A minibinder against the small subunit of assimilatory nitrite reductase

A tryptophan on a beta strand, flanked by a glycine and a glutamate, is the landmark of this site on the small subunit of assimilatory nitrite reductase [NAD(P)H] from Pseudomonadota. Facing it is a 63-residue minibinder. All structures and binding effects here are model predictions, and experiments might show something different.

Target sequence: MTNKHFACKVEDVPTDAAKIVTVSNMPIGVFKLNDGFHALLNICPHKGAALCEGPVCGTTKETDSTEFVYDRAGEIVRCAWHGWEFDIRSGEFLVDPKVKTRRFDVSVEGSDIYVHM

Starting binder: NVSIEELFEFIKSNSHKISKKMAQMQQYFLFRKILKEKYGGRLPSPSEIIELFKRFLDEVMAQ

Predicted structure:
């Protein structure tokens, strides 16, 4: 059974960066994407860096041609230590999705953002 | 199959072909393409190539 915990106000979450909060003694990054708010543990599973404090970016996809297509701007966060790039929605390392940080369900009530854990 | 040590030394010596400014999935696709072009069917398993790329990120691209 998960419980609802206040994280921050909607207005506190910047564009193209996380709002870092502490909930139940865990560092959590709250991100605003086009489909709503998402939350990740602010601990990189690689070497323990503050993952959500890294730059937000997009990624590329391989096509049938030699052309690479840059896409998903704002949907990826890059760990500042070794540059590993994680999907903000899933918490998964793009190259090897078995490597991931914890994601938390998010709900919004009025201007209040809650994380569920 | 080609040893992991030989693969790493080869890709490290060709790291100039993979820009540090690229999105990481582009780096990964180029990394695989460069290895496949040189070694073809002598490459180890896909999971071993992923582990090699993680090492490449840490030791070469992160500099």
């Amino acid at each position: 059974m998960t419980n609802k915990h206040f994280a921050c106000k909607v207005e506190d979450v910047p564009t193209d960066a996380a709002k870092i909060v502490t909930v139940s003694n865990m560092p959590i990054g709250v991100f605003k994407l086009n489909d709503g708010f998402h939350a990740l543990l602010n601990i990189c599973p690689h070497k323990g860096a503050a993952l959500c404090e890294g730059p937000v970016c997009g990624t590329t996809k391989e096509t049938d041609s030699t052309e690479f297509v840059y896409d998903r701007a704002g949907e990826i966060v890059r760990c500042a230590w070794h540059g590993w790039e994680f999907d903000i929605r899933s918490g998964e390392f793009l190259v090897d999705p078995k490597v991931k940080t914890r994601r938390f369900d998010v709900s919004v009530e009025g201007s209040d953002i809650y994380v569920h854990m | 199959n080609v040893s992991i040590e030989e693969l790493f030394e080869f890709i490290k010596s060709n790291s100039h072909k993979i820009s540090k400014k690229m999105a990481q999935m582009q780096q990964y696709f180029l990394f695989r393409k460069i290895l496949k072009e040189k070694y073809g069917g002598r490459l180890p398993s896909p999971s071993e190539i992923i582990e090699l790329f993680k090492r490449f990120l840490d030791e070469v691209m992160a500099q």

On the binder's second helix, Q24 lies against that tryptophan, W84, and hydrogen bonds to the target backbone on either side. Binder M25 and Y28 meet the target loop around V95, while F29 and R32 reach the strand carrying target E62. From the third helix, K54 pairs with target D96, and L57 and D58 contact W84. Each candidate is made from and compared with the reference, the best design so far, initially this one.

The first candidate combines Q24→F and D58→H, and predicted affinity decreases sharply. The phenylalanine rests on target G83, W84, F93 and V95, but cannot make the glutamine's hydrogen bonds to G83 and E85. The histidine gives up the aspartate's hydrogen bonds to target H46 and W84 and finds no lasting partner. Added nonpolar contact seems a poor exchange for these bonds, though either mutation could be responsible.

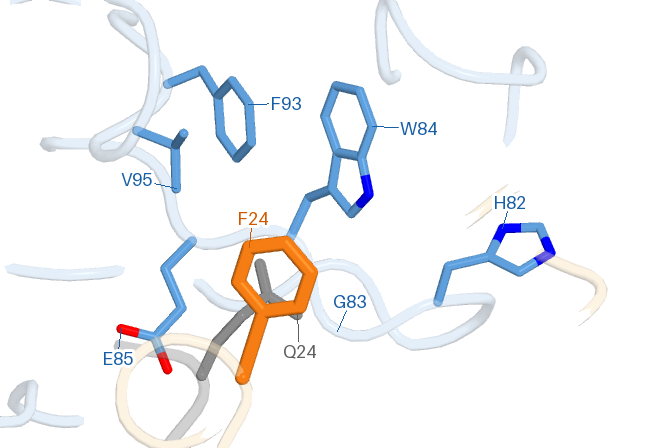
Q24→F beside target G83, W84, E85 and F93, with the old side chain gray, the new one orange and target residues blue. Each close-up shows one of several predicted models, with close polar atoms joined by dashes; a bond that most other predictions lack is treated as absent in the text.

Q24→Y with Y28→F is expected to give a much weaker binder. One mutation puts a bulky ring where glutamine bonds to the target strand, and the other removes a hydroxyl from the ring lying on target V95. The binder can no longer be placed reliably, so there are no new contacts to interpret.

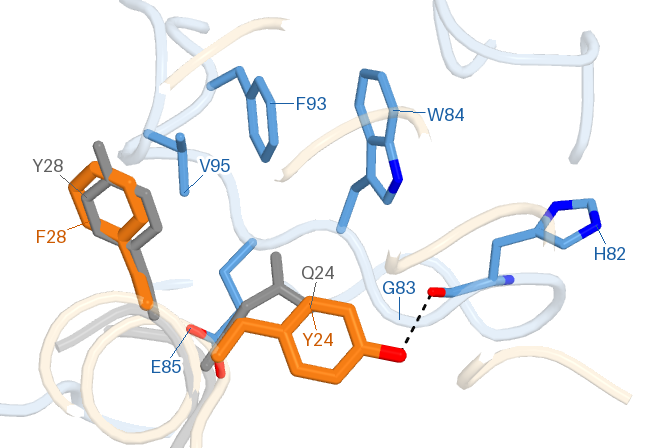
Q24→Y and Y28→F near target G83, W84, E85 and V95.

Pairing I50→F with A62→E is predicted to be very damaging. In the reference, I50 on the third helix touches target D96, and A62 in the binder's tail touches target H82. No dependable complex emerges to show whether the larger ring or the new charge is the trouble.

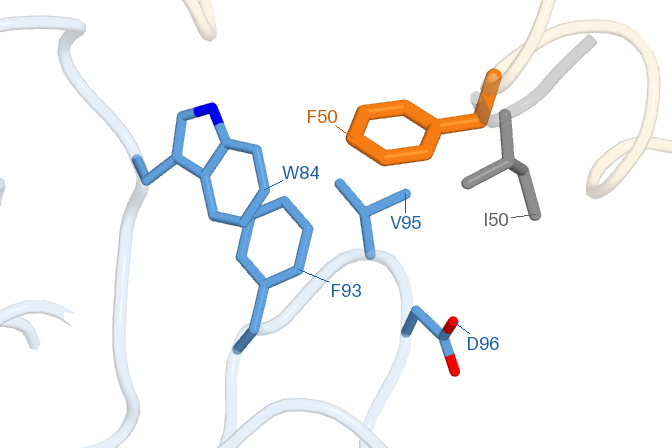
I50→F with target W84, F93, V95 and D96.

K54→R, on its own, is expected to hurt badly. The lysine lies along target W84 and F93 and ends in a salt bridge with D96. Arginine keeps the charge, yet the binding mode becomes uncertain, which suggests that the side chain's shape matters too.

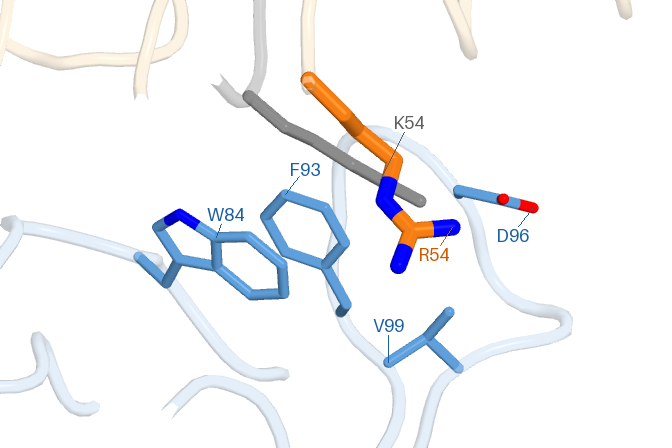
K54→R among target W84, F93, D96 and V99.

With Q24→S and D58→L, predicted affinity increases. Serine keeps the hydrogen bonds to the backbone of target G83 and E85, adds a main-chain to main-chain bond with G83 and a further bond to E85, and touches W84 and F93. Its binder neighbors A23 and M25 now engage E85 too, as though the shorter side chain lets the start of the helix settle closer to the strand.

There are losses as well. Binder A23, Q26 and L30 slip away from target T59, T60 and F68, respectively, and L58 only grazes target K47, without the aspartate's hydrogen bonds. The contacts point toward the serine, but the two mutations are not tested separately. Both carry forward in the new reference.

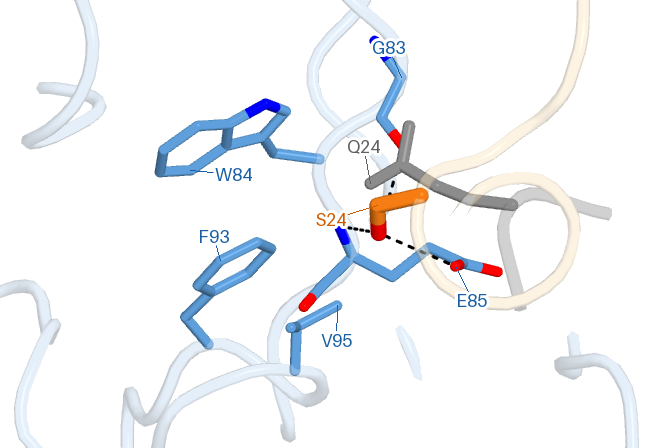
Q24→S against target G83, W84, E85 and F93.

The F29→L candidate is expected to be a stronger binder. In the current reference, this second-helix phenylalanine lies on target T60, K61 and E62. Leucine holds those contacts and also reaches target F68, as the phenylalanine does in the starting design. The smaller, branched side chain probably fits this patch better in the adjusted interface. L29 joins S24 and L58 in the reference.

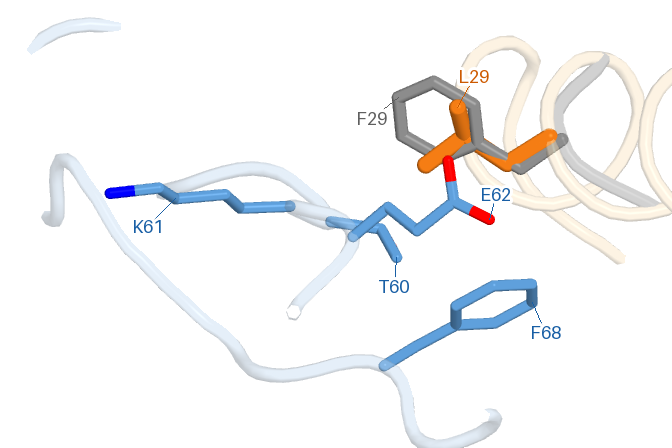
F29→L beside target T60, K61, E62 and F68.

M25→L together with Q63→Y is predicted to be severely damaging. Binder M25 spans target E85, L94 and V95, and the terminal Q63 rests on target H82. A branched leucine may not follow methionine's path between strand and loop, but without a trustworthy complex the tyrosine remains a suspect too.

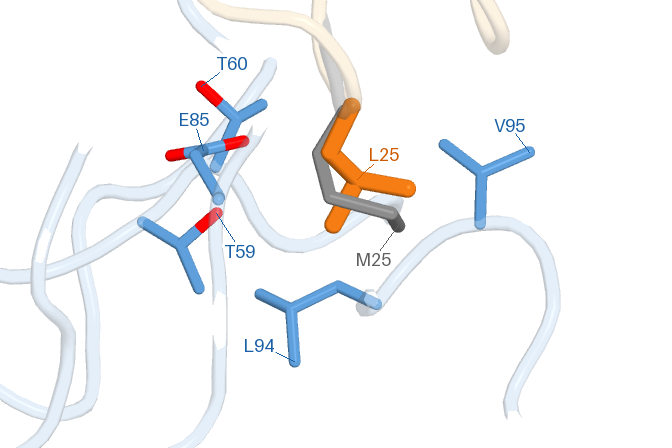
M25→L with target T59, T60, E85, L94 and V95.

For R32→F, predicted affinity decreases steeply. The salt bridge to target E62 disappears, and the ring finds nothing steady to lean on. The effect spreads along the second helix: S24 loses its backbone hydrogen bond to target E85, M25 its packing on that residue, and L29 its contact with target T60. The charge pair seems to help hold the whole helix in position.

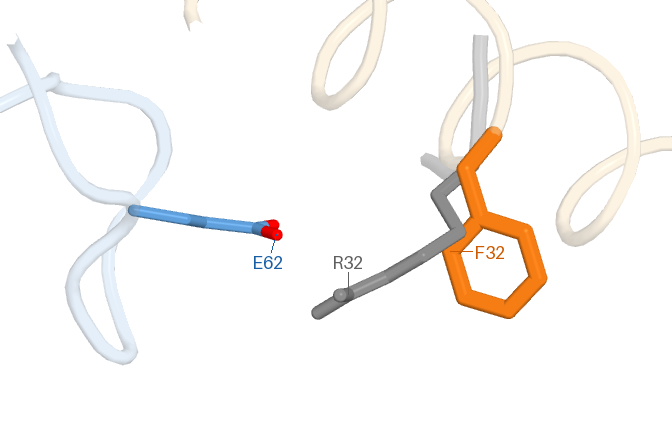
R32→F opposite target E62.

Y28→F returns alongside L29→D, and the pair is expected to hurt greatly. The binder's position is left unresolved. Aspartate replaces leucine's nonpolar contact with target F68 and would bring a negative charge near target E62, a plausible cause. Still, Y28→F, over target V95, is never tested alone and cannot be assumed harmless.

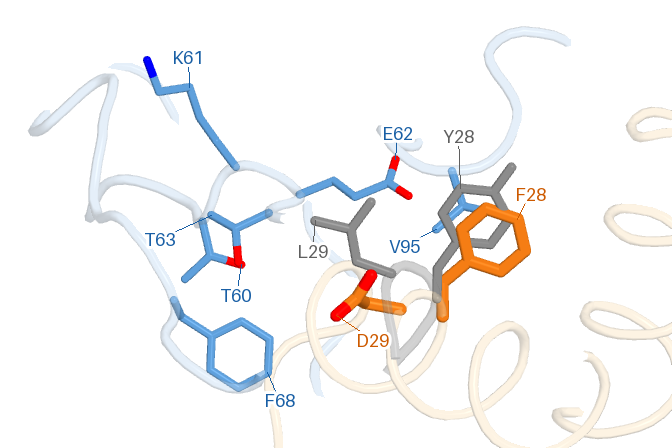
L29→D and Y28→F near target T60, K61, E62, F68 and V95.

K54→L is expected to make a far weaker binder. Leucine offers hydrocarbon but cannot replace the salt bridge to target D96, and no convincing bound arrangement is found. Nonpolar bulk alone appears insufficient here.

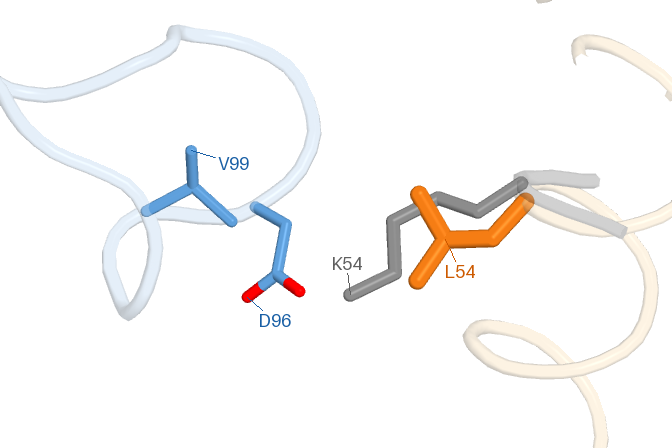
K54→L overlaid on the reference pose, with target D96 and V99.

R32→P is predicted to be highly damaging. Like phenylalanine, proline removes the charge pair with target E62. It also lacks the backbone NH that a helix uses, so distortion of the second helix may contribute, although the complex is too uncertain to show it.

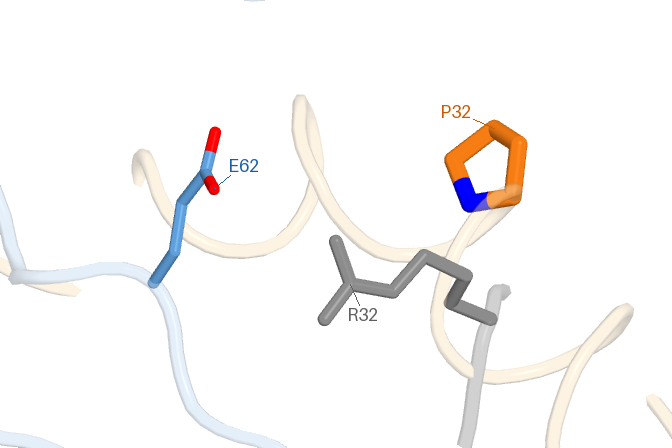
R32→P with target E62.

When M25→S is combined with L30→E, predicted affinity decreases greatly. Serine is probably too short and polar to cover target L94 and V95 as methionine does, while glutamate puts a charge where leucine just brushes target F68. The prediction settles on no clear placement, and the two effects cannot be separated.

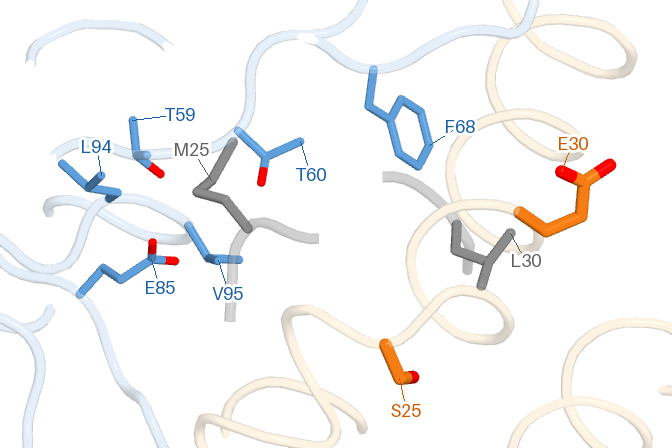
M25→S and L30→E overlaid on the reference pose, near target F68, E85, L94 and V95.

S24→T is expected to hurt a great deal. Threonine keeps the bonds to target G83 and the contacts with W84 and F93, but bonds to the backbone of W84 and loses serine's bonds to E85. Next door, binder M25 stops packing against target E85 and V95. The difference is a single methyl group, so there seems to be little room for branching this close to the backbone.

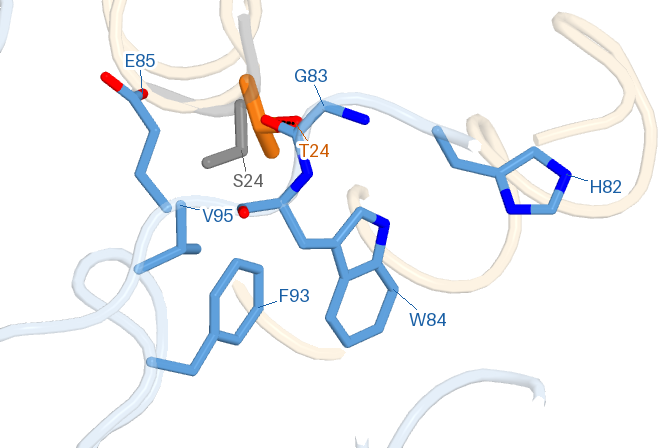
S24→T beside target G83, W84, E85 and F93.

The candidate carrying F53→Q and K54→Y is expected to be a much weaker binder. It removes both the third helix's aromatic contact with target V95 and its salt bridge to target D96, and yields no reliable geometry. That agrees with the other K54 replacements, but says little about F53 itself.

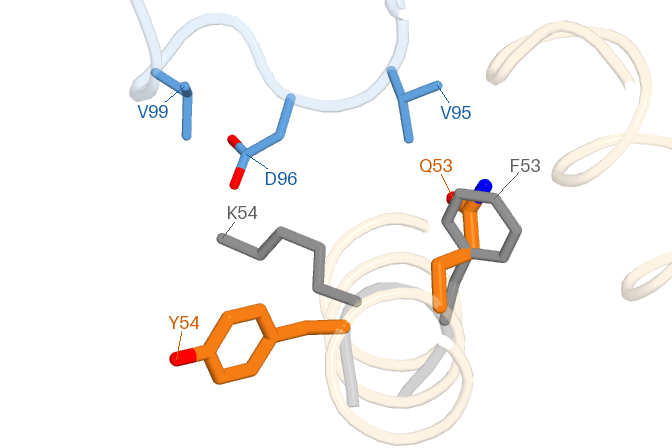
K54→Y and F53→Q overlaid on the reference pose, with target V95, D96 and V99.

Together, M25→G and K33→L are predicted to be very damaging. Glycine has no side chain to lay on target L94 and V95 and tends to loosen helices, whereas binder K33 only skims target T66. Losing methionine is the likelier cause, though there is no credible bound structure to check this against.

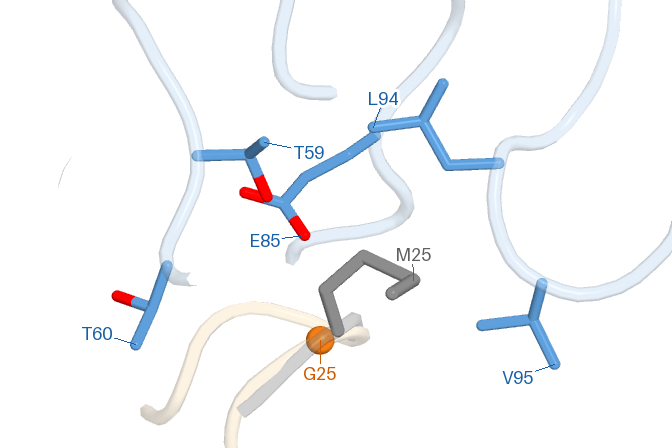
M25→G near target T59, T60, E85, L94 and V95.

Predicted affinity decreases markedly with A23→K and S24→Q. Both reference residues touch target E85, and although a lysine might in principle pair with it, the binder finds no well-defined position. Glutamine is accommodated at 24 in the starting design, so the lysine or the changed surroundings probably contribute.

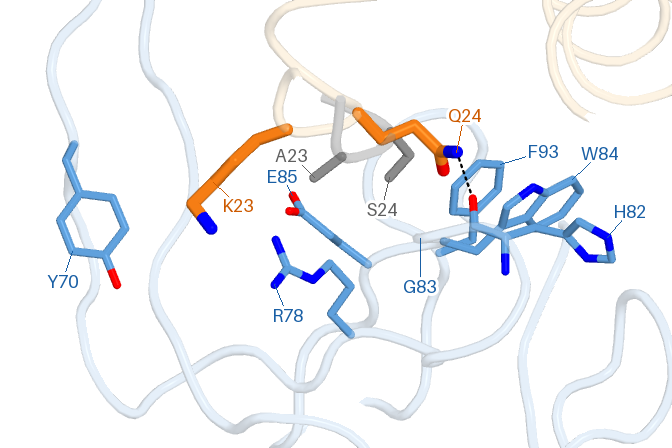
S24→Q and A23→K among target Y70, R78, G83, W84 and E85.

S24→Y is expected to hurt severely. Serine sits closely hydrogen bonded to target G83 and E85, and with tyrosine the docking becomes uncertain. This time the aromatic substitution stands alone, supporting the idea that a large ring is incompatible with those bonds.

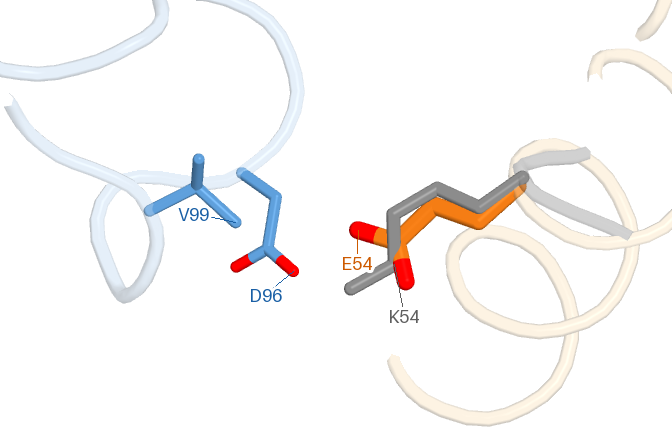
S24→Y against target G83, W84, E85 and F93.

Q63→N is expected to give a weaker binder. The shorter amide at the binder's end keeps its contact with target H82 and gains a backbone hydrogen bond to it. Elsewhere, binder K54 comes near the like charge of target K98. That repulsion may count, but the contacts do not clearly explain the result.

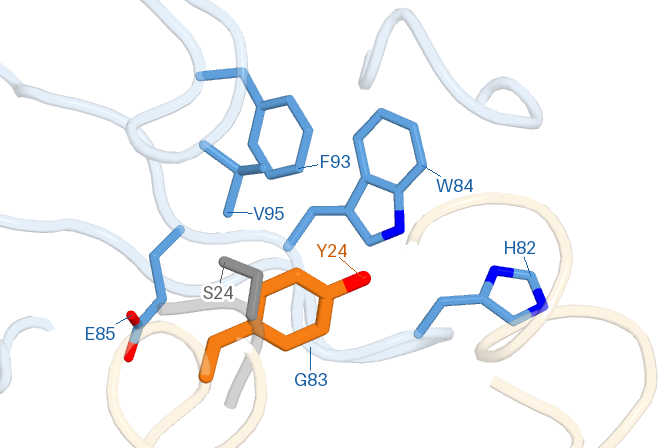
S24→Y with target H82, G83, W84 and E85.



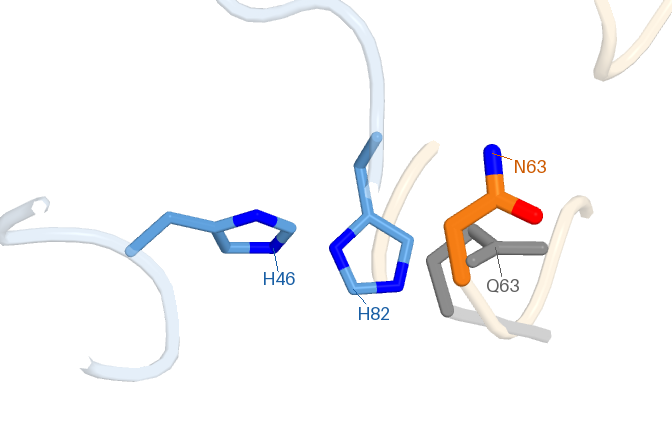
Q63→N beside target H46 and H82.

The best design overall carries Q24→S, F29→L and D58→L. It is expected to be a much stronger binder than the start, and its interface is predicted with confidence.

Final binder: NVSIEELFEFIKSNSHKISKKMASMQQYLLFRKILKEKYGGRLPSPSEIIELFKRFLLEVMAQ

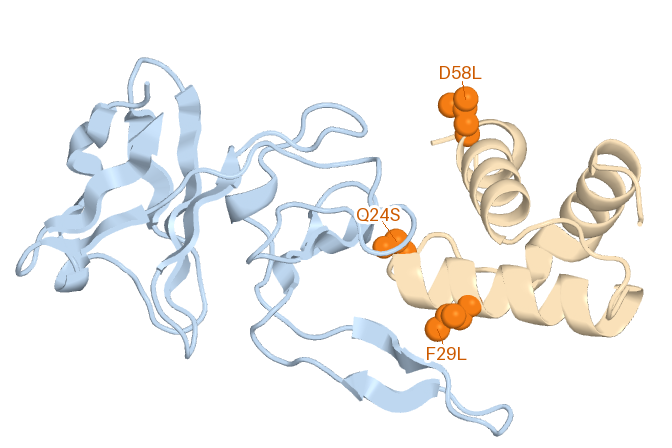
The whole final complex, with the target pale blue, the binder pale orange and the side chains that differ from the start as orange spheres.

The predictions favor a binder that hydrogen bonds closely to the target strand from G83 to E85. Serine suits binder position 24 best among the residues tried, while threonine and aromatic rings are to be avoided. Nearby, the favored design has methionine at 25 across target L94 and V95, though its replacements all come with a second mutation, and a compact nonpolar leucine at 29 against target F68. Binder Y28 and F53 cover target V95 and L57 covers W84, but their individual contributions are untested. Hydrogen bonds from position 58 appear dispensable, at least alongside S24.

Around this core, the predictions favor positive side chains facing the target's acids: arginine at 32 for E62 and lysine at 54 for D96. Every tested replacement of either sharply lowers predicted affinity, and at 54 even arginine is no substitute.